# Nanobody design against a peptidase C39 domain-containing protein

Target, a peptidase C39 domain-containing protein: MKNPQTRALMIGKYGCLAMCYLYCMGIIPESEGEMIKHISTAMDKGLLDEECTVLNASALLHFFTGKNWHVEKKEIKDISRIKGPTPVRYVYFDEKGKEHGHWVVVEDGKIVFNSISNSVCVKIGKPASARIITLYK

Starting nanobody, numbered sequentially along the chain: QVQLQESGGGLVQPGGSLRLSCAASGDISDFGRMGWYRQSPGKQRELVATIYGYGNTDHVYSVKGRFTISRENAKNAWYLQMNSLKPEDTGVYYCHALSFRREKSWGQGTQVTVSS

Here is the predicted structure of the unmutated complex.
């Protein structure tokens, strides 16, 4: 990261999945500034790259919780059967066929966290995949 | 359901200090977020300070430099050290926790009164 303003922009543009993981783990800040601080900490530890890519979901979750988690990618077509807090990717395809995606947290079949309140992906898109989080024995 | 119990409240003069404790019935290593809230008469409950499971803390502006949140996993407890107390700090202080499974717990509250 070359300067602090660039990092804040990247977190705002690309940090939605990382924010969803934090939300699922009870890392629920009272302000946007506090969320940026958590994500920036993860970037400093090498758990996210400069564009907020989650490099290893289990390692990210372990850093924030001290516990060992398994994260499974699962394709889904709807959110109705999702019970516990779960990151879900909504997608839509524009008129040129380009895919656009955004991550939210779903719990009890409802979106309970969305870092972008006016997301086009949520308004007109469909759920496509989930990150199923389970605690190792 | 984890139960929380506050202690350490009381009457103190302006400029004084108090230390609040929150004791949990369960293992606090299972919490993603632990905090202190306060409620003054006629006002809504407001956040005071937060400590996260990974160790990071945050304090609201009005208490920065005066209050410090901390925790002791071995004792299943977290604390609020309150220094340089002001009359506007008067209220009922509640501890709150949110587990990694996002289960919420609240304490019953402890009164803090700062008056001359």
């Amino acid at each position: 990261m070359k300067n602090p303003q660039t990092r804040a922009l990247m977190i705002g543009k690309y940090g939605c999945l990382a924010m969803c993981y934090l939300y699922c783990m009870g890392i629920i800040p009272e302000s946007e500034g506090e969320m940026i601080k958590h994500i920036s900490t993860a970037m400093d530890k090498g758990l996210l790259d400069e564009e907020c890519t989650v490099l290893n979901a289990s390692a990210l979750l372990h850093f924030f919780t001290g516990k060992n988690w398994h994260v499974e990618k699962k394709e889904i077509k709807d959110i109705s059967r999702i019970k516990g807090p779960t990151p879900v990717r909504y997608v839509y395809f524009d008129e040129k066929g380009k895919e656009h995606g955004h991550w939210v947290v779903v719990e009890d079949g409802k979106i309970v966290f969305n870092s972008i309140s006016n997301s086009v992906c949520v308004k007109i898109g469909k759920p496509a995949s989930a990150r199923i989080i389970t605690l190792y024995k | 359901q984890v139960q929380l119990q506050e202690s350490g409240g009381g009457l103190v003069q302006p400029g004084g200090s108090l230390r609040l404790s929150c004791a949990a019935s369960g293992d606090i290593s299972d919490f993603g977020r632990m905090g202190w809230y306060r409620q003054s008469p006629g006002k809504q409950r407001e956040l005071v300070a937060t400590i996260y499971g990974y160790g990071n803390t945050d304090h609201v502006y009005s208490v920065k430099g005066r209050f410090t949140i901390s925790r002791e996993n071995a004792k299943n407890a977290w604390y609020l050290q309150m220094n340089s107390l002001k009359p506007e700090d008067t209220g009922v202080y509640y501890c709150h926790a949110l587990s990694f499974r996002r289960e919420k717990s609240w304490g019953q509250g402890t009164q803090v009164t700062v008056s001359s």

All structures and binding effects here are computed predictions, not measurements.

## Step 1: Tyr54 to Ala, Arg102 to Lys

With Tyr54 to Ala and Arg102 to Lys in place, the binder is predicted to fall far behind the starting design, which remains the current lead. In the lead, Tyr54 (CDR2) rests against target Ile27, His38, Phe63 and Phe64 and hydrogen-bonds to His38. Arg102 (CDR3) lies along target Tyr23, Cys24 and Pro85, with a hydrogen bond to Tyr23 and a salt bridge to Glu107. The variant has no reliable pose, and either swap could be responsible.

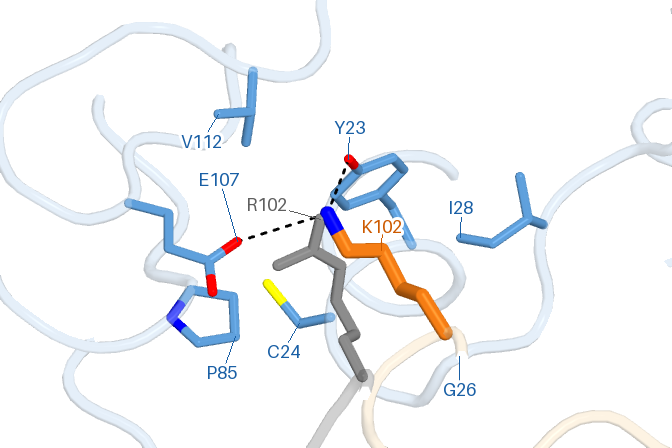
Arg102 to Lys near target Tyr23, Cys24, Pro85 and Glu107, with the old side chain gray, the new one orange and target residues blue. Dashes in these pictures mark polar contacts in a single prediction; the text follows the consensus of the predictions, so the two can differ.

## Step 2: Tyr54 to Thr

Once Tyr54 becomes Thr, the predicted interaction is weakened, and the swap is dropped. No dependable pose emerges. Threonine is probably too short to cover the largely hydrophobic patch that the ring occupies at target Ile27, Phe63 and Phe64.

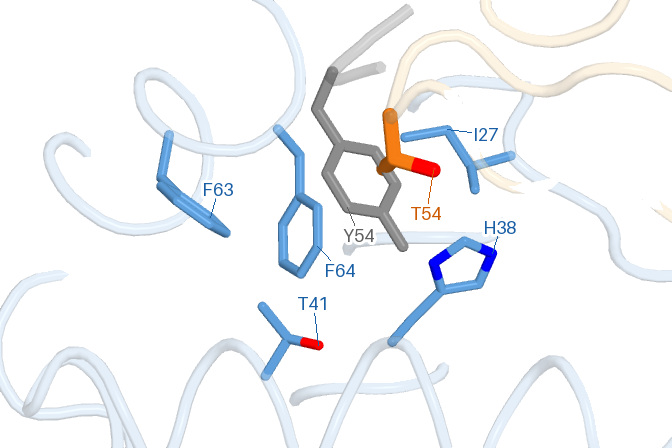
Tyr54 to Thr beside target Ile27, His38, Phe63 and Phe64.

## Step 3: Phe100 to Pro

Predicted consequence of Phe100 to Pro: much weaker binding, so the lead stands. The binder's Phe100, in CDR3, nestles against target Met25, Thr65, Lys67 and Trp69. Proline removes that ring and constrains the backbone, either of which might explain why the variant cannot be placed with confidence.

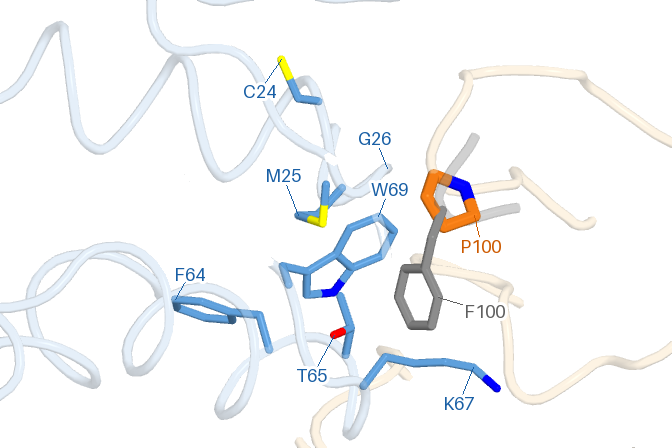
Phe100 to Pro beside target Met25, Thr65, Lys67 and Trp69.

## Step 4: Tyr52 to Asn, Tyr54 to Phe

With Tyr52 to Asn and Tyr54 to Phe in place, the modelled binder badly underperforms the current lead, and neither swap is kept. The lead's Tyr52 (CDR2) touches target Ile27 and His38 and hydrogen-bonds to Glu34. Asn offers less nonpolar surface, while Phe54 keeps its ring but lacks the hydroxyl. The pose is uncertain, and the two effects cannot be separated.

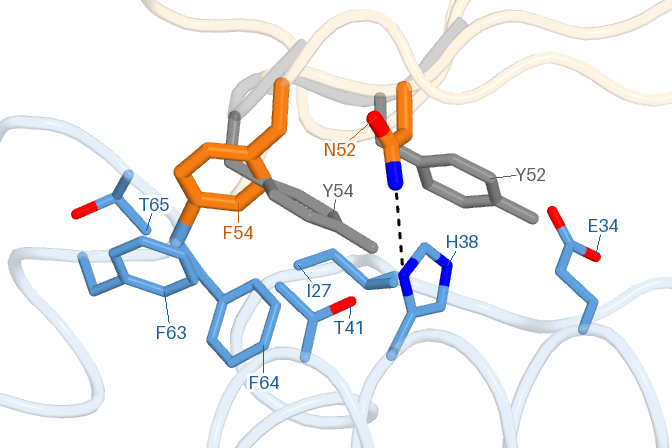
Tyr52 to Asn and Tyr54 to Phe near target Ile27, Glu34, His38, Phe63 and Phe64.

## Step 5: Arg33 to Glu, Arg102 to Lys

Once Arg33 becomes Glu and Arg102 becomes Lys, the predicted interaction is severely undermined, and both swaps are discarded. The binder's Arg33 (CDR1) hydrogen-bonds to the backbone of target Ile28 and forms a salt bridge with Glu30. Glutamate would bring a like charge to that spot, though Lys102 may also contribute, and there is no trustworthy pose to inspect.

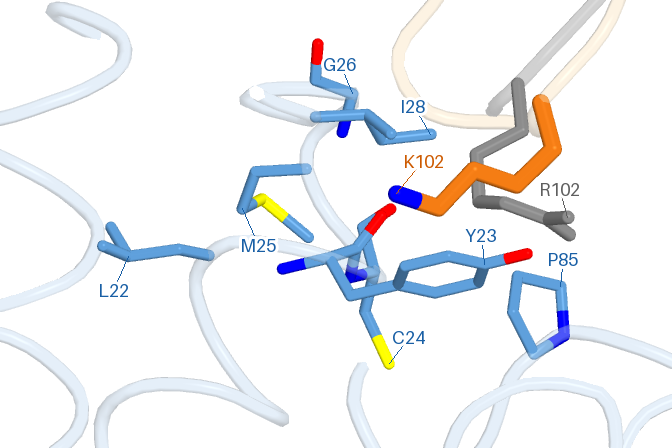
Arg102 to Lys, laid onto the earlier design's pose, near target Tyr23, Cys24 and Pro85.

## Step 6: Tyr52 to Arg

Expected consequence of Tyr52 to Arg: far weaker binding, leaving the lead unchanged. Arginine could in principle pair with target Glu34, but no convincing pose results. A long, charged side chain may sit poorly against target Ile27 and His38, close to the binder's own Arg33.

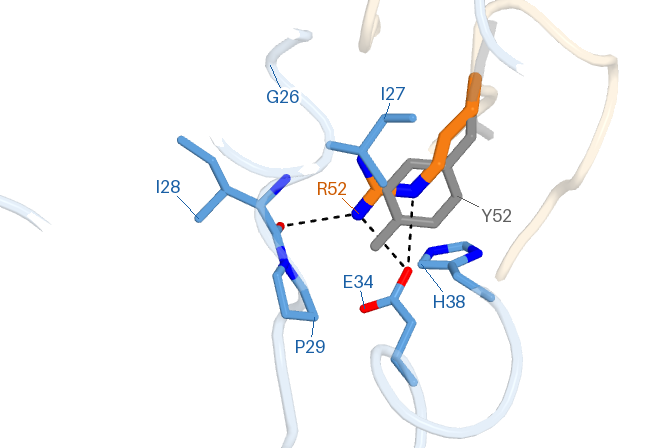
Tyr52 to Arg beside target Ile27, Pro29, Glu34 and His38.

## Step 7: Tyr54 to Phe, Leu98 to Val

With Tyr54 to Phe and Leu98 to Val in place, the binder is predicted to outbind the starting design and becomes the current lead. Phe54 keeps the ring contacts with target Ile27, His38, Phe63 and Phe64 but gives up the hydrogen bond to His38. The binder's Asn56 now meets His38 and hydrogen-bonds to both it and target Thr41, so removing the hydroxyl may make room for another polar partner. In CDR3, Val98 still touches target Gly26 but no longer reaches Ile28. This step alone cannot divide the credit.

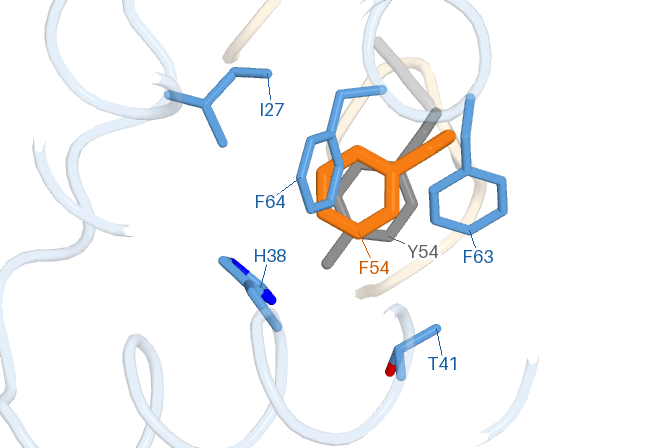
Tyr54 to Phe beside target Ile27, His38, Thr41, Phe63 and Phe64.

## Step 8: Phe54 to Asn, Phe100 to Trp

Once Phe54 becomes Asn and Phe100 becomes Trp, the computed interaction is greatly weakened, and the lead is retained. No reliable pose is found. Asn54 puts a small polar group where a ring covered target Phe63 and Phe64, and Trp100 may be too bulky for the site at target Met25 and Trp69.

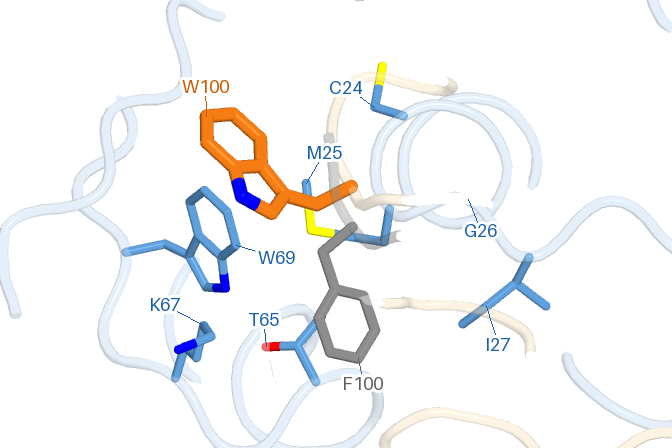
Phe100 to Trp beside target Met25, Ile27, Thr65, Lys67 and Trp69.

## Step 9: Val98 to Glu, Phe100 to Tyr

Predicted consequence of Val98 to Glu with Phe100 to Tyr: much weaker binding, so neither is carried forward. Glu98 puts a charge where valine meets target Gly26, and Tyr100 adds a hydroxyl to a ring surrounded by target residues. Either polar group could be costly to bury, but the pose is too uncertain to tell.

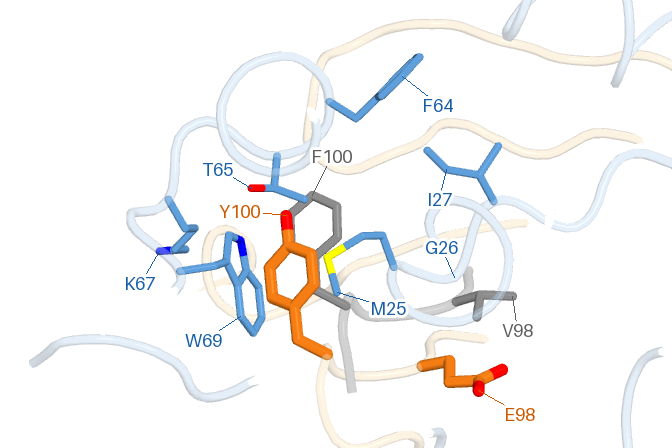
Val98 to Glu and Phe100 to Tyr near target Met25, Gly26, Thr65, Lys67 and Trp69.

## Step 10: Phe54 to Tyr, Asp58 to Gly

With Phe54 to Tyr and Asp58 to Gly in place, the modelled binder underperforms the current lead and is set aside. Tyr54 regains its hydrogen bond to target His38 but slips off Ile27, and the binder's Asn56 loses its hold on His38. In CDR2, Gly58 removes a like charge next to target Glu34, yet only grazes that residue, and the binder's Tyr52 stops leaning on it too. The lost contacts may outweigh any relief of repulsion.

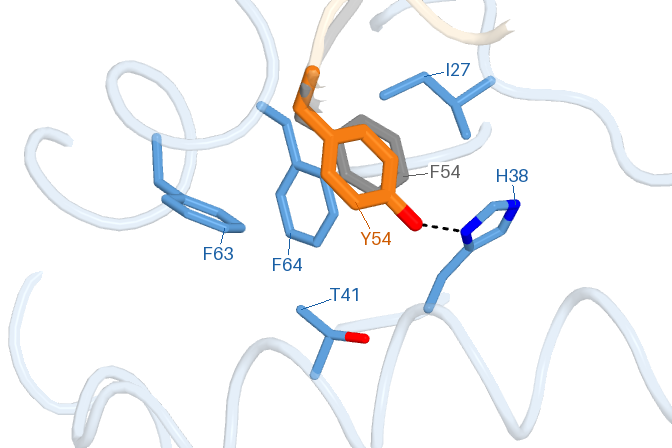
Phe54 to Tyr beside target Ile27, His38, Thr41, Phe63 and Phe64.

## Step 11: Gly53 to Ser, Asp58 to Glu

Once Gly53 becomes Ser and Asp58 becomes Glu, the predicted interaction is greatly strengthened, and this design becomes the current lead. In CDR2, Gly53 has no steady contact, whereas Ser53 hydrogen-bonds to the backbone of target Phe64. The longer Glu58 touches target Glu30 as well as Glu34, although the like charge remains close. Meanwhile the binder's Tyr52 lets go of Glu34, and Phe100 leaves target Ile27. The new hydrogen bond and the added reach are both plausible sources of the gain.

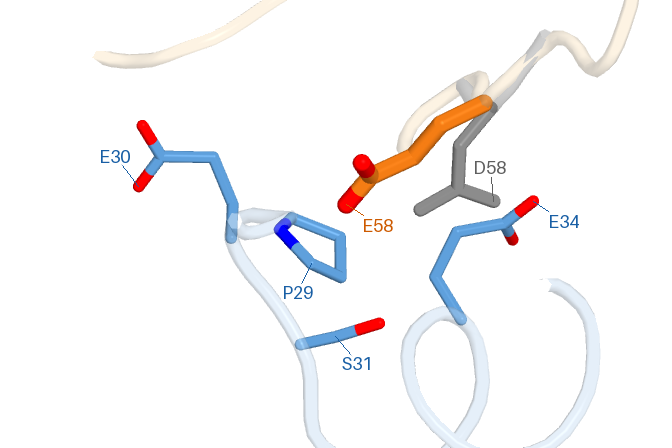
Asp58 to Glu beside target Pro29, Glu30, Ser31 and Glu34.

## Step 12: Glu58 to Gln, Phe100 to Tyr

Computed consequence of Glu58 to Gln with Phe100 to Tyr: far weaker binding, and the lead holds. Neutral Gln58 stays on target Glu34 but leaves Glu30, while Tyr100 loses target Thr65. The binder's Tyr52 returns to Glu34 at the expense of target Pro29. These modest shifts do not readily explain so large a drop.

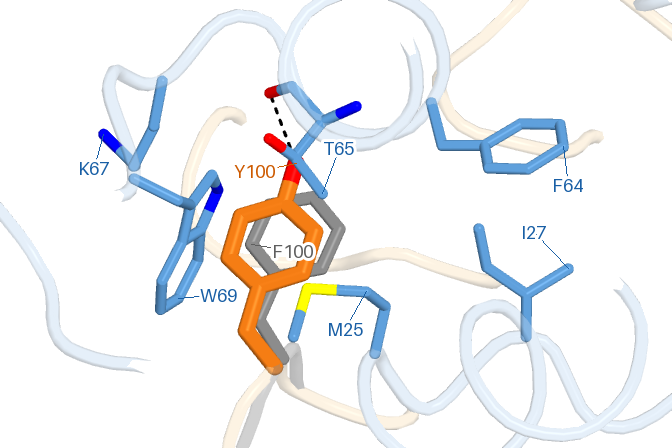
Phe100 to Tyr beside target Met25, Thr65, Lys67 and Trp69.

## Step 13: Tyr52 to Thr

With Tyr52 to Thr in place, the binder is expected to outbind the current lead, and it takes over. Thr52 keeps target Ile27 and His38 and gives up Pro29. The binder's Arg33 moves its salt bridge from target Glu30 to Glu34, and Glu58 no longer sits close to the charge of Glu34. Framework Tyr37 settles against Glu30, and Phe54 reaches target Leu22. The compact side chain seems to let its neighbors fit better.

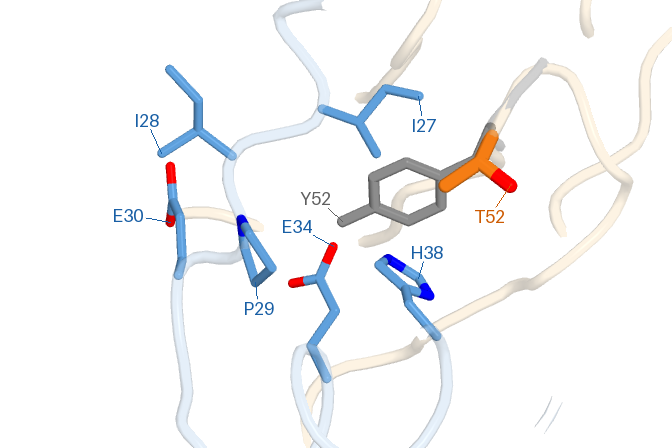
Tyr52 to Thr near target Ile27, Pro29, Glu30, Glu34 and His38.

## Step 14: Phe54 to Tyr

Once Phe54 becomes Tyr, the modelled interaction is sharply undermined, so Phe stays. Tyr54 hydrogen-bonds to target His38 and touches Thr41, but loses Leu22. The binder's Asn56 forfeits its hydrogen bonds to His38 and Thr41, and Thr52 leaves target Ile27, although Arg33 regains its salt bridge to Glu30. This swap isolates the hydroxyl, which seems to compete with Asn56 and cost more than its own bond returns.

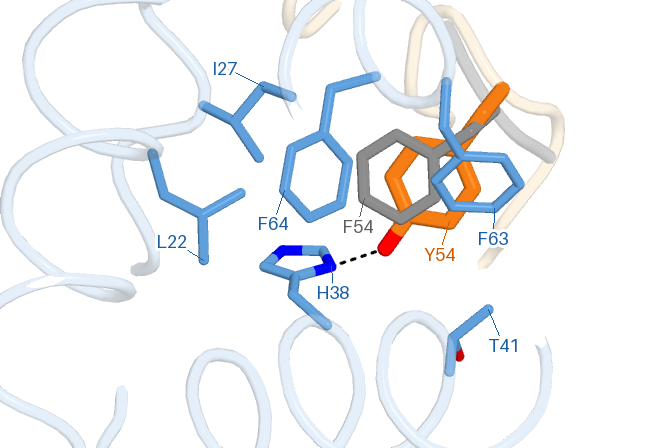
Phe54 to Tyr beside target Leu22, Ile27, His38, Thr41, Phe63 and Phe64.

## Step 15: Arg33 to Asn, Phe54 to Tyr

Predicted consequence of Arg33 to Asn with Phe54 to Tyr: much weaker binding, with no change of lead. No firm pose emerges. Asn33 cannot form a salt bridge with target Glu34 and may not reach the Ile28 backbone, but Tyr54 alone could account for the drop.

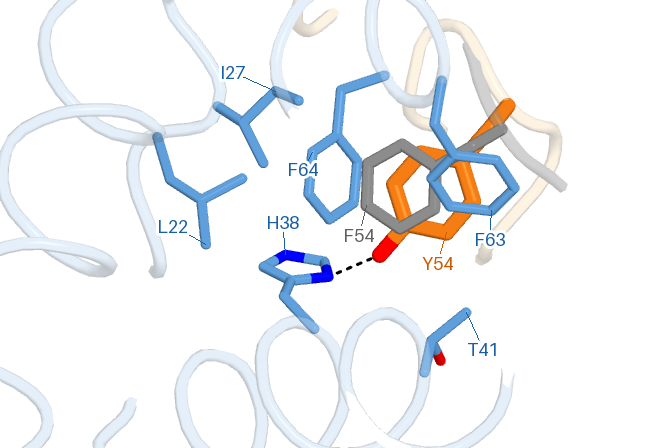
Phe54 to Tyr near target Leu22, His38, Phe63 and Phe64.

## Step 16: Arg102 to Tyr

With Arg102 to Tyr in place, the binder is predicted to trail the current lead badly, and Arg is kept. The lead's Arg102 runs along target Tyr23, Cys24, Gly26 and Pro85 and pairs with Glu107. The variant has no dependable pose. A rigid, uncharged ring probably cannot reproduce arginine's combination of reach and charge.

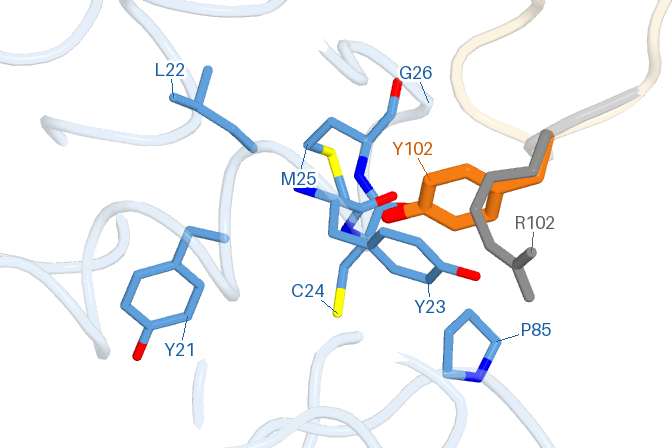
Arg102 to Tyr, laid onto the earlier design's pose, near target Tyr23, Cys24, Gly26 and Pro85.

## Step 17: Ser53 to Arg, Phe54 to Tyr

Once Ser53 becomes Arg and Phe54 becomes Tyr, the computed interaction is greatly weakened, and both swaps are dropped. The pose is unresolved. Arg53 removes the small hydroxyl that bonds to the backbone of target Phe64 and may crowd the site, but its effect cannot be separated from that of Tyr54.

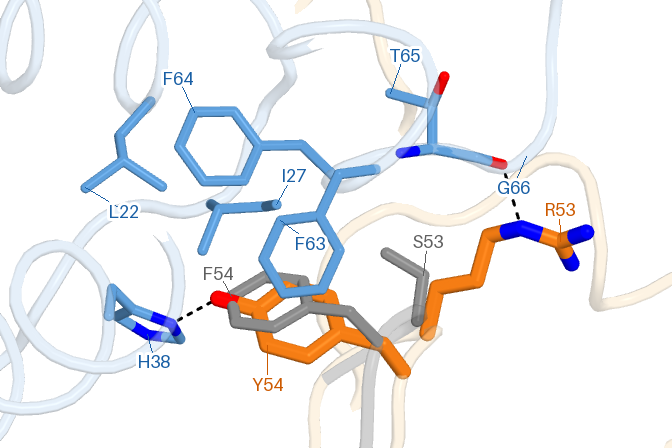
Ser53 to Arg and Phe54 to Tyr near target Ile27, His38, Phe63, Phe64 and Thr65.

## Step 18: Thr52 to Arg

Expected consequence of Thr52 to Arg: far weaker binding, so Thr remains. As in step 6, arginine yields no convincing pose. Its length and charge seem ill-suited to the spot against target Ile27 and His38, despite the acidic residues nearby.

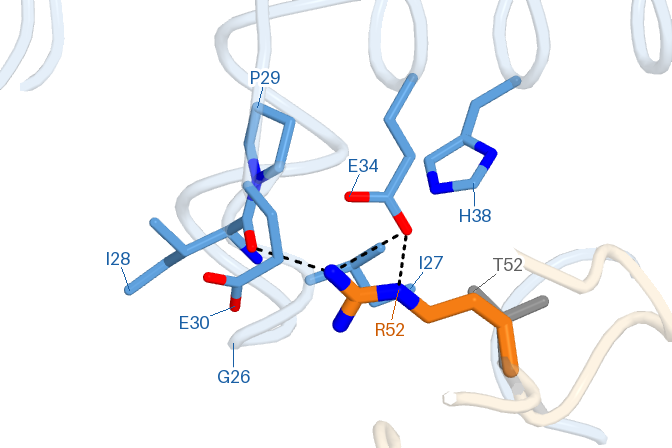
Thr52 to Arg beside target Ile27, Glu30, Glu34 and His38.

## The final design

The best design overall comes from step 13 and is predicted to bind far better than the start, with a confidently modelled interface. It carries Tyr52 to Thr, Gly53 to Ser, Tyr54 to Phe, Asp58 to Glu and Leu98 to Val.

Final sequence: QVQLQESGGGLVQPGGSLRLSCAASGDISDFGRMGWYRQSPGKQRELVATITSFGNTEHVYSVKGRFTISRENAKNAWYLQMNSLKPEDTGVYYCHAVSFRREKSWGQGTQVTVSS

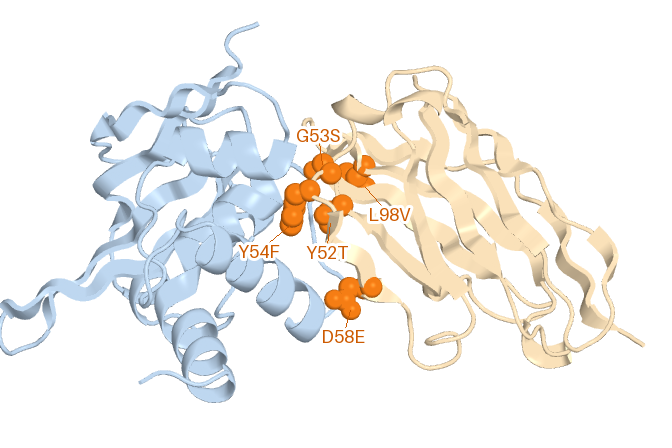
The final complex, with the target pale blue, the binder pale orange and side chains that differ from the start as orange spheres.

## What this target wants from a binder

The predictions favor two nonpolar rings on the binder: Phe54 against target Leu22, Ile27, His38, Phe63 and Phe64, and Phe100 against target Met25, Thr65, Lys67 and Trp69. Compact residues suit the positions around binder Phe54, with Thr52 on target Ile27 and His38, Ser53 bonding to the Phe64 backbone, and Asn56 bonding to His38 and Thr41.

Charged binder residues complete the modelled interface. Arg33 pairs with target Glu34 and bonds to the Ile28 backbone, Arg102 pairs with Glu107, Asp30 with Lys67, and Glu58 with Lys37. The binder's framework Tyr37 and Leu47 cover target Glu30, and its Val98 rests on Gly26.

Single swaps in the binder argue against Tyr or Thr at 54, Arg at 52, Pro at 100 and Tyr at 102. Replacing Arg33, or using Lys102, Tyr100, Trp100, Glu98, Arg53, Asn52, Gly58 or Gln58, is also disfavored in the predictions, but less certainly, since each was tried only alongside another swap.